Designing a minibinder against an HTH araC/xylS-type domain

The target is an HTH araC/xylS-type domain-containing protein from Mesorhizobium.

Target sequence: MRDFIHAHFDEVLQLAALAALAGCSKATLIDGFKAHFGLPPTRYLIQVRIDEARRLLRRGQHVAEVAVAVGFADQSHLTRHFKAVLGVTPARYLSV

Starting binder: MSRVERIMLRAIERSRTAAELRENGEKAVAEVRRRYGGPAGEALAEMVDFVLSMAAERIRRREQ

Structure prediction before any mutation:
């Protein structure tokens, strides 16, 4: 069975741990990550999760099921990040 | 330490050279990809690959 990532980026990957593994400072890690991915490490994974959540919601999957499927702990966490990224709740997003 | 961080650490600890870390890094990326599905899992695998590539380059420079 595949594991789902059920937590925020910083609960799965700690910035300090990533920098230590890479053998560089946090600032160097952040700069390199931004250059490669276009976003800071903490935002990149959340953005990908929200983009996938948007697609699943349009397919008619329930918000609570979508939250788990894209790696949030629950619907409340998805809704908070979804609104922070897209400016509207999942329910509002679907009403357009 | 998260599971993903442990996977990366093992790859680094098993490697004495940049070439070994590139090989073990590929295995680590594949393990992350198998363990975590969907676009978020692919993104995580890409992040792991990037971090391990930075570590390998640091080792390569010391081999000079």
């Amino acid at each position: 069975m595949r594991d789902f990532i059920h937590a925020h980026f910083d609960e799965v990957l700690q910035l300090a741990a990533l920098a230590a593994l890479a053998g560089c400072s946090k600032a160097t890690l952040i700069d390199g990550f931004k250059a490669h991915f276009g976003l800071p490490p903490t935002r990149y994974l959340i953005q990908v999760r929200i983009d996938e959540a948007r697609r699943l919601l349009r397919r008619g999957q329930h918000v609570a099921e979508v939250a788990v499927a894209v790696g949030f702990a629950d619907q409340s966490h998805l809704t908070r990040h979804f609104k922070a990224v897209l400016g509207v709740t999942p329910a509002r997003y679907l009403s357009v | 330490m998260s599971r993903v961080e442990r996977i990366m650490l093992r790859a680094i600890e098993r490697s004495r050279t940049a070439a070994e870390l590139r090989e073990n890094g590929e295995k680590a990326v594949a393990e992350v990809r198998r363990r975590y599905g969907g676009p978020a899992g692919e993104a995580l695998a890409e992040m792991v690959d990037f971090v391990l590539s930075m570590a390998a380059e640091r080792i390569r420079r010391r081999e000079q």

All structures and binding effects described here are computed predictions rather than experimental measurements.

1. E5I in binder helix 1 and M47E in helix 3 together score far below the starting design, the first parent. In the parent, E5 lies against target L13 and A17 and hydrogen-bonds to the Q14 backbone, while M47 sits among target F33, Y44 and L45. The variant cannot be placed reliably on the target. Burying a carboxylate among those hydrophobic residues is a plausible cause, though the trial does not separate the swaps.

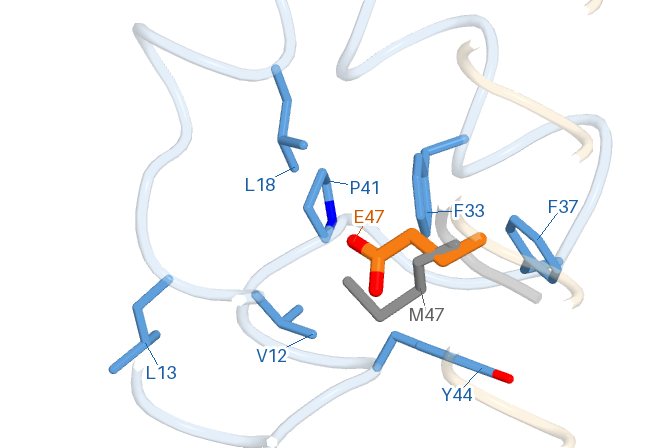
M47E with target L18, F33 and Y44; close-ups show the old side chain in gray, the new one in orange and target residues in blue. Here and below, any dashes link polar atoms that lie close in one sampled model; only those that persist from model to model count as bonds in the text.

2. E5L leaves computed binding about the same. Leucine gives up the hydrogen bond to target Q14 and rests on A17 and L18. The binder shifts, bringing its M47 onto target L18 while its V4 and A43 leave target L13 and V48. These changes may roughly cancel, and the parent stays.

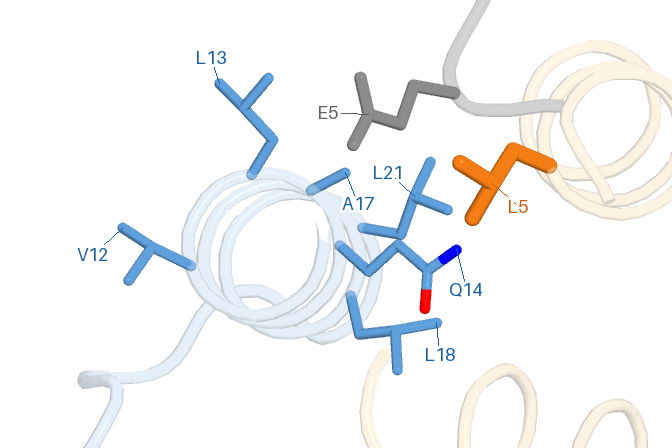
E5L with target L13, Q14, A17 and L18.

3. A40F, in helix 3, scores level with the parent. Alanine only grazes the target, whereas phenylalanine reaches target F4, V48 and R49. The added contact brings no predicted benefit, so the swap is dropped.

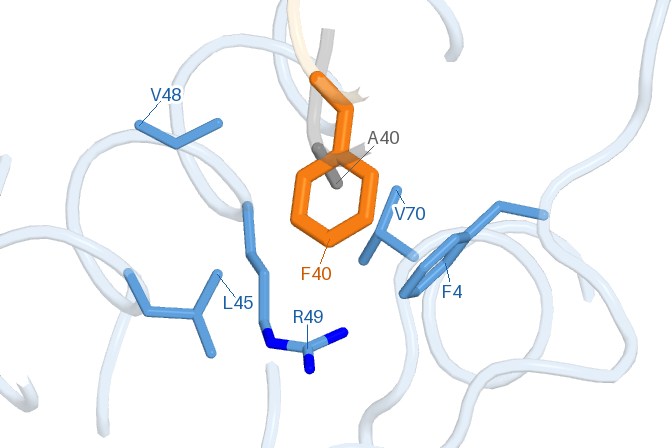
A40F with target F4, V48 and R49.

4. I12K in helix 1 and A43R in helix 3 give a large predicted gain. Lysine keeps isoleucine's contact with target L21 and adds hydrogen bonds to the A20 and L21 backbone. Arginine retains alanine's packing on target Y44 and V48, hydrogen-bonds with Y44 and Q47, and forms a salt bridge with D51. Both long side chains seem suited to lying across nonpolar surface and reaching polar partners beyond it. The pair is carried forward as the new parent.

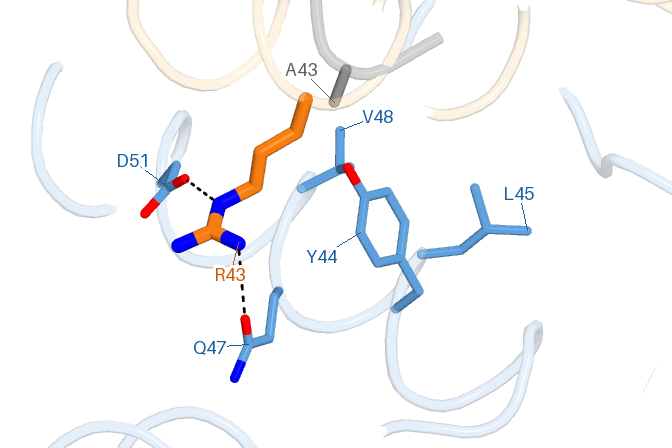
A43R with target Y44, Q47, V48 and D51.

5. With R3N in helix 1 and R35L in helix 2, computed binding hardly moves. Binder position 3 trades a glancing contact with target E11 for one with H8, and position 35 loses its faint touch on target F4. Neither arginine appears to contribute much in this parent, which is retained.

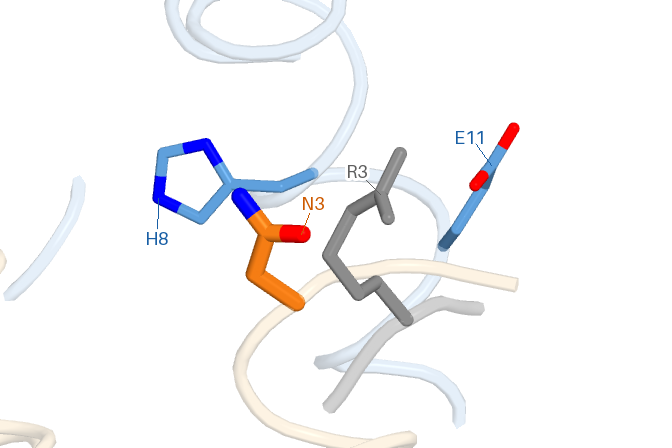
R3N with target H8 and E11.

6. G37P, in the loop before helix 3, produces neither a predicted gain nor a loss. Glycine brushes target R2, and proline only skims target E52 and R55. Binder Y36 picks up target F9, but the swap is not kept.

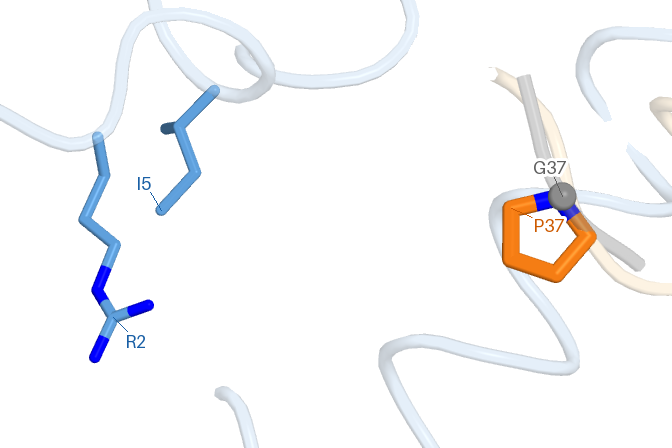
G37P with target R2 and I5.

7. K12L scores about the same as the parent. Leucine still rests on target L21, but lysine's hydrogen bonds go, as does a backbone hydrogen bond between binder A55 and target A22. Since a nonpolar residue does as well here, A43R probably supplies most of the gain in trial 4. The parent keeps K12.

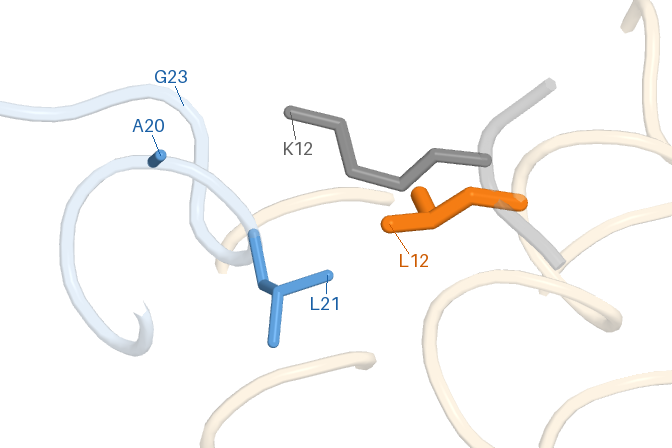
K12L with target A20, L21 and G23.

8. V51F and A55P, both in helix 3, send computed binding far down. Valine sits on target L21 and A22, while the bulkier phenylalanine reaches L18, L29 and F33. Proline loses both the packing and the backbone hydrogen bond that alanine makes with target A22. Lacking an amide hydrogen, it may also distort the helix, but either swap could be responsible. Both are discarded.

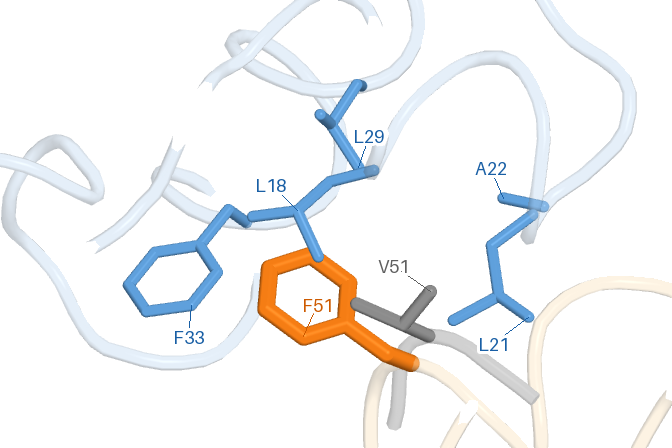
V51F with target L18, L21, A22, L29 and F33.

9. R58E, late in helix 3, makes no real difference to computed binding. Arginine lies against target G23 and hydrogen-bonds to its backbone, whereas glutamate scarcely reaches A22 and G23. Tolerance of a charge reversal suggests that this contact is dispensable. The parent is unchanged.

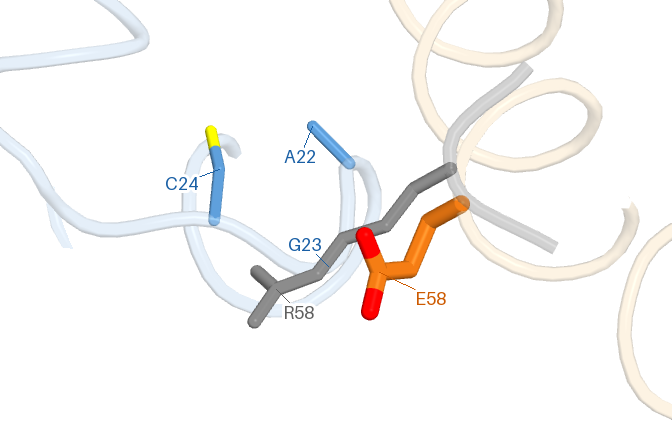
R58E with target A22, G23 and C24.

10. E46G, in helix 3, scores on a par with the parent. Removing the side chain gives up packing on target F37 and a hydrogen bond to Y44. That bond may be worth little more than the bonds to water it replaces. E46 stays.

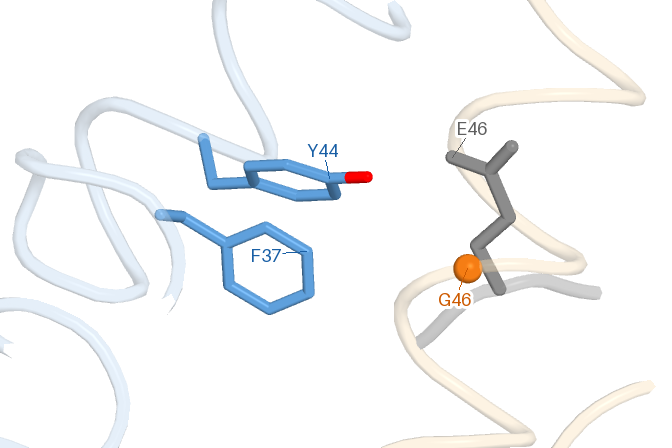
E46G with target F37 and Y44.

11. A40S and R43K together hold computed binding steady. Serine keeps alanine's contacts with target D51 and E52, adds F9 and V48, and hydrogen-bonds to E52. Lysine loses target Q47 but preserves the D51 salt bridge. Positive charge may therefore matter more than arginine's shape, although serine could be masking a cost. Neither swap is adopted.

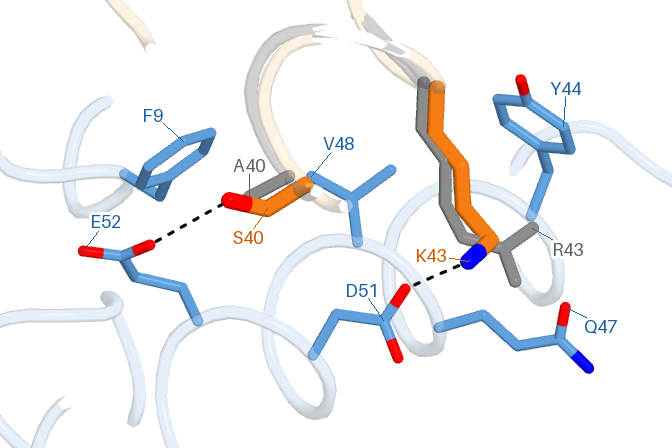
R43K and A40S with target F9, Y44, V48, D51 and E52.

12. A40L scores above the parent. Where alanine touches target D51 and E52, leucine lies against F9 and E52. Binder R35 and Y36 also settle onto target A7 and F9, while binder P39 and R43 shed some packing. A likely reading is that leucine helps build a hydrophobic cluster around target F9, which the small, polar serine would cover less well and which phenylalanine, in an earlier parent, does not engage. L40 joins the parent.

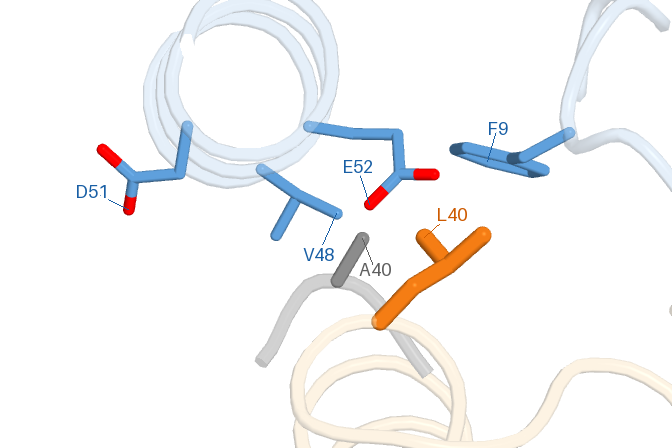
A40L with target F9, V48, D51 and E52.

13. R43F brings a large predicted loss. The ring finds hydrophobic company in target F33, Y44, L45 and V48, but cannot replace arginine's hydrogen bond to Q47 or its salt bridge with D51. Binder R35 and Y36 also lose their contacts with target A7 and F9, respectively. Taken with trials 4 and 11, this argues for a long, positively charged side chain, and R43 remains.

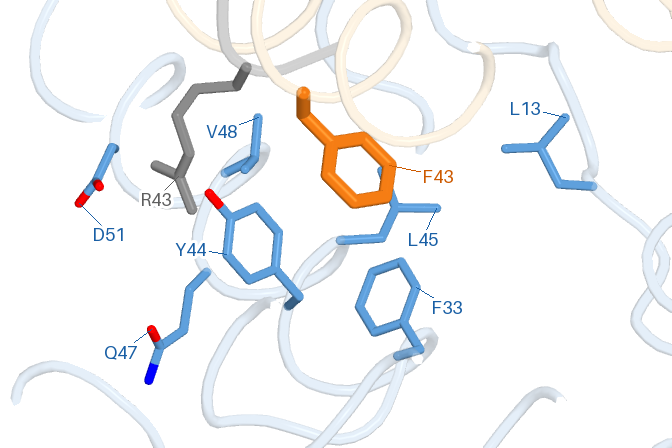
R43F with target F33, Y44, L45, Q47, V48 and D51.

14. With L44M and F50Y in helix 3, computed binding drops sharply. Leucine sits against target F9, while methionine leaves it and only brushes L45 and V48. Tyrosine keeps phenylalanine's contacts with target G32, F33, H36 and F37 and adds a hydrogen bond to the G32 backbone. The binder's N-terminal end also loses contacts with target E11 and L13. The cost could come from thinning the F9 cluster, accommodating the hydroxyl, or both. The parent stands.

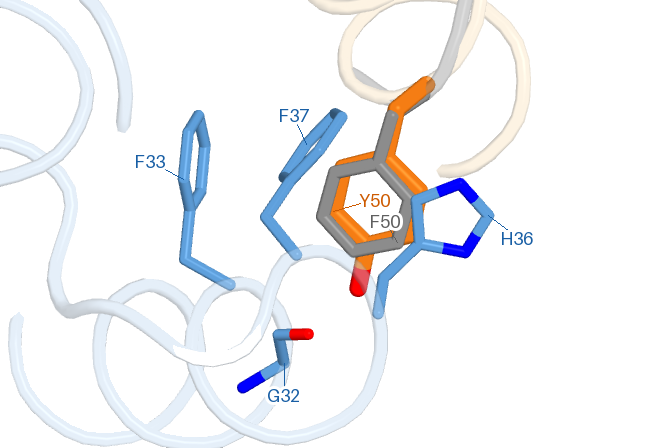
F50Y with target G32, F33, H36 and F37.

15. Y36I in helix 2, paired with R58Y in helix 3, scores far below the parent. Binder Y36 spreads across target A7, H8 and F9, whereas isoleucine makes no lasting contact. At position 58, tyrosine still touches target G23 but loses the hydrogen bond and the contact with C24. Given the tolerance seen in trial 9, Y36I is the likelier cause. Neither is kept.

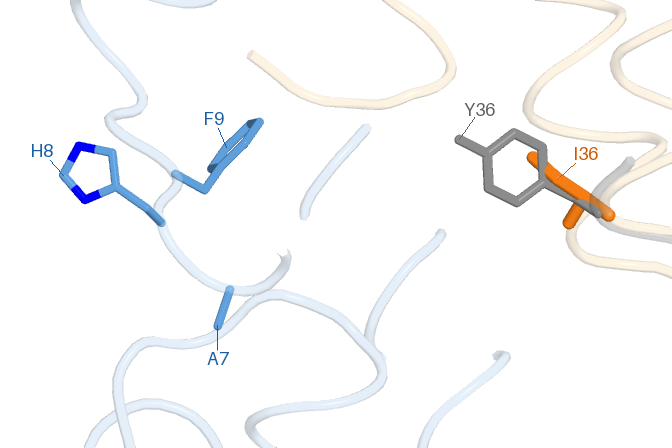
Y36I with target A7, H8 and F9.

16. Y36I on its own gives a large predicted loss, so it is enough to account for the previous result. The contacts with target A7, H8 and F9 vanish again, and the binder's N-terminal end loses its interactions with target E11 and Q14. The shorter, branched isoleucine presumably cannot span the loop that tyrosine's flat ring covers. Y36 stays.

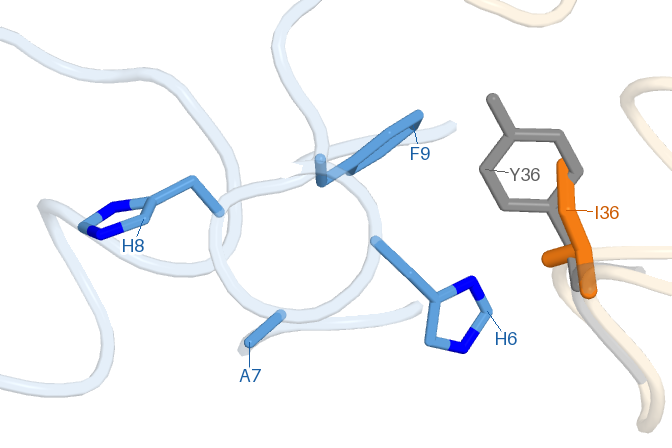
Y36I with target H6, A7, H8 and F9.

17. S2T, just ahead of helix 1, takes computed binding far down. Serine lies against target E11, while threonine sits on V12 and L13, and binder R35 and Y36 both lose target A7. The extra methyl may alter how the binder meets this loop, but the contacts do not fully explain so large an effect. The swap is dropped.

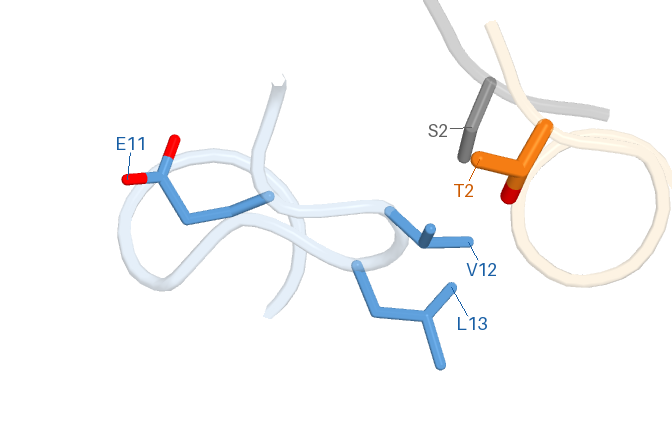
S2T with target E11, V12 and L13.

The best design is the parent from trial 12. It carries I12K, A40L and A43R, scores far above the starting binder and has a confidently predicted interface.

Final binder: MSRVERIMLRAKERSRTAAELRENGEKAVAEVRRRYGGPLGERLAEMVDFVLSMAAERIRRREQ

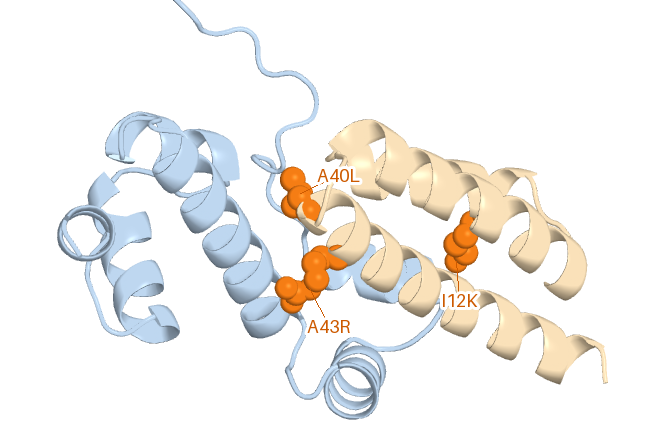
The final complex, with the target in pale blue, the binder in pale orange and the side chains changed by I12K, A40L and A43R as orange spheres.

The predictions favor a long, positive side chain at binder position 43 that crosses target V48 and pairs with D51. Arginine serves, and lysine appears acceptable, at least alongside A40S. They also favor a cluster around target F9, with leucine at binder position 40 and tyrosine at 36 covering target A7 through F9. Binder L44 belongs to the same cluster, though it is never changed alone.

The rest of the modelled interface is largely hydrophobic: binder M47 and F50 lie around target F33, and binder M8, L9, V51, M54 and A55 cover target L21 and A22. Nonpolar side chains look appropriate here, although the evidence comes only from contacts and paired swaps. Side-chain hydrogen bonds from binder positions 5, 12, 46 and 58 each seem dispensable in the parents tested.

For this target, the predictions argue against phenylalanine at binder position 43, isoleucine at 36 and even threonine in place of serine at 2. They also disfavor the pairs E5I with M47E, V51F with A55P, and L44M with F50Y, which suggests caution about putting charge, extra bulk or proline into the hydrophobic face of helix 3.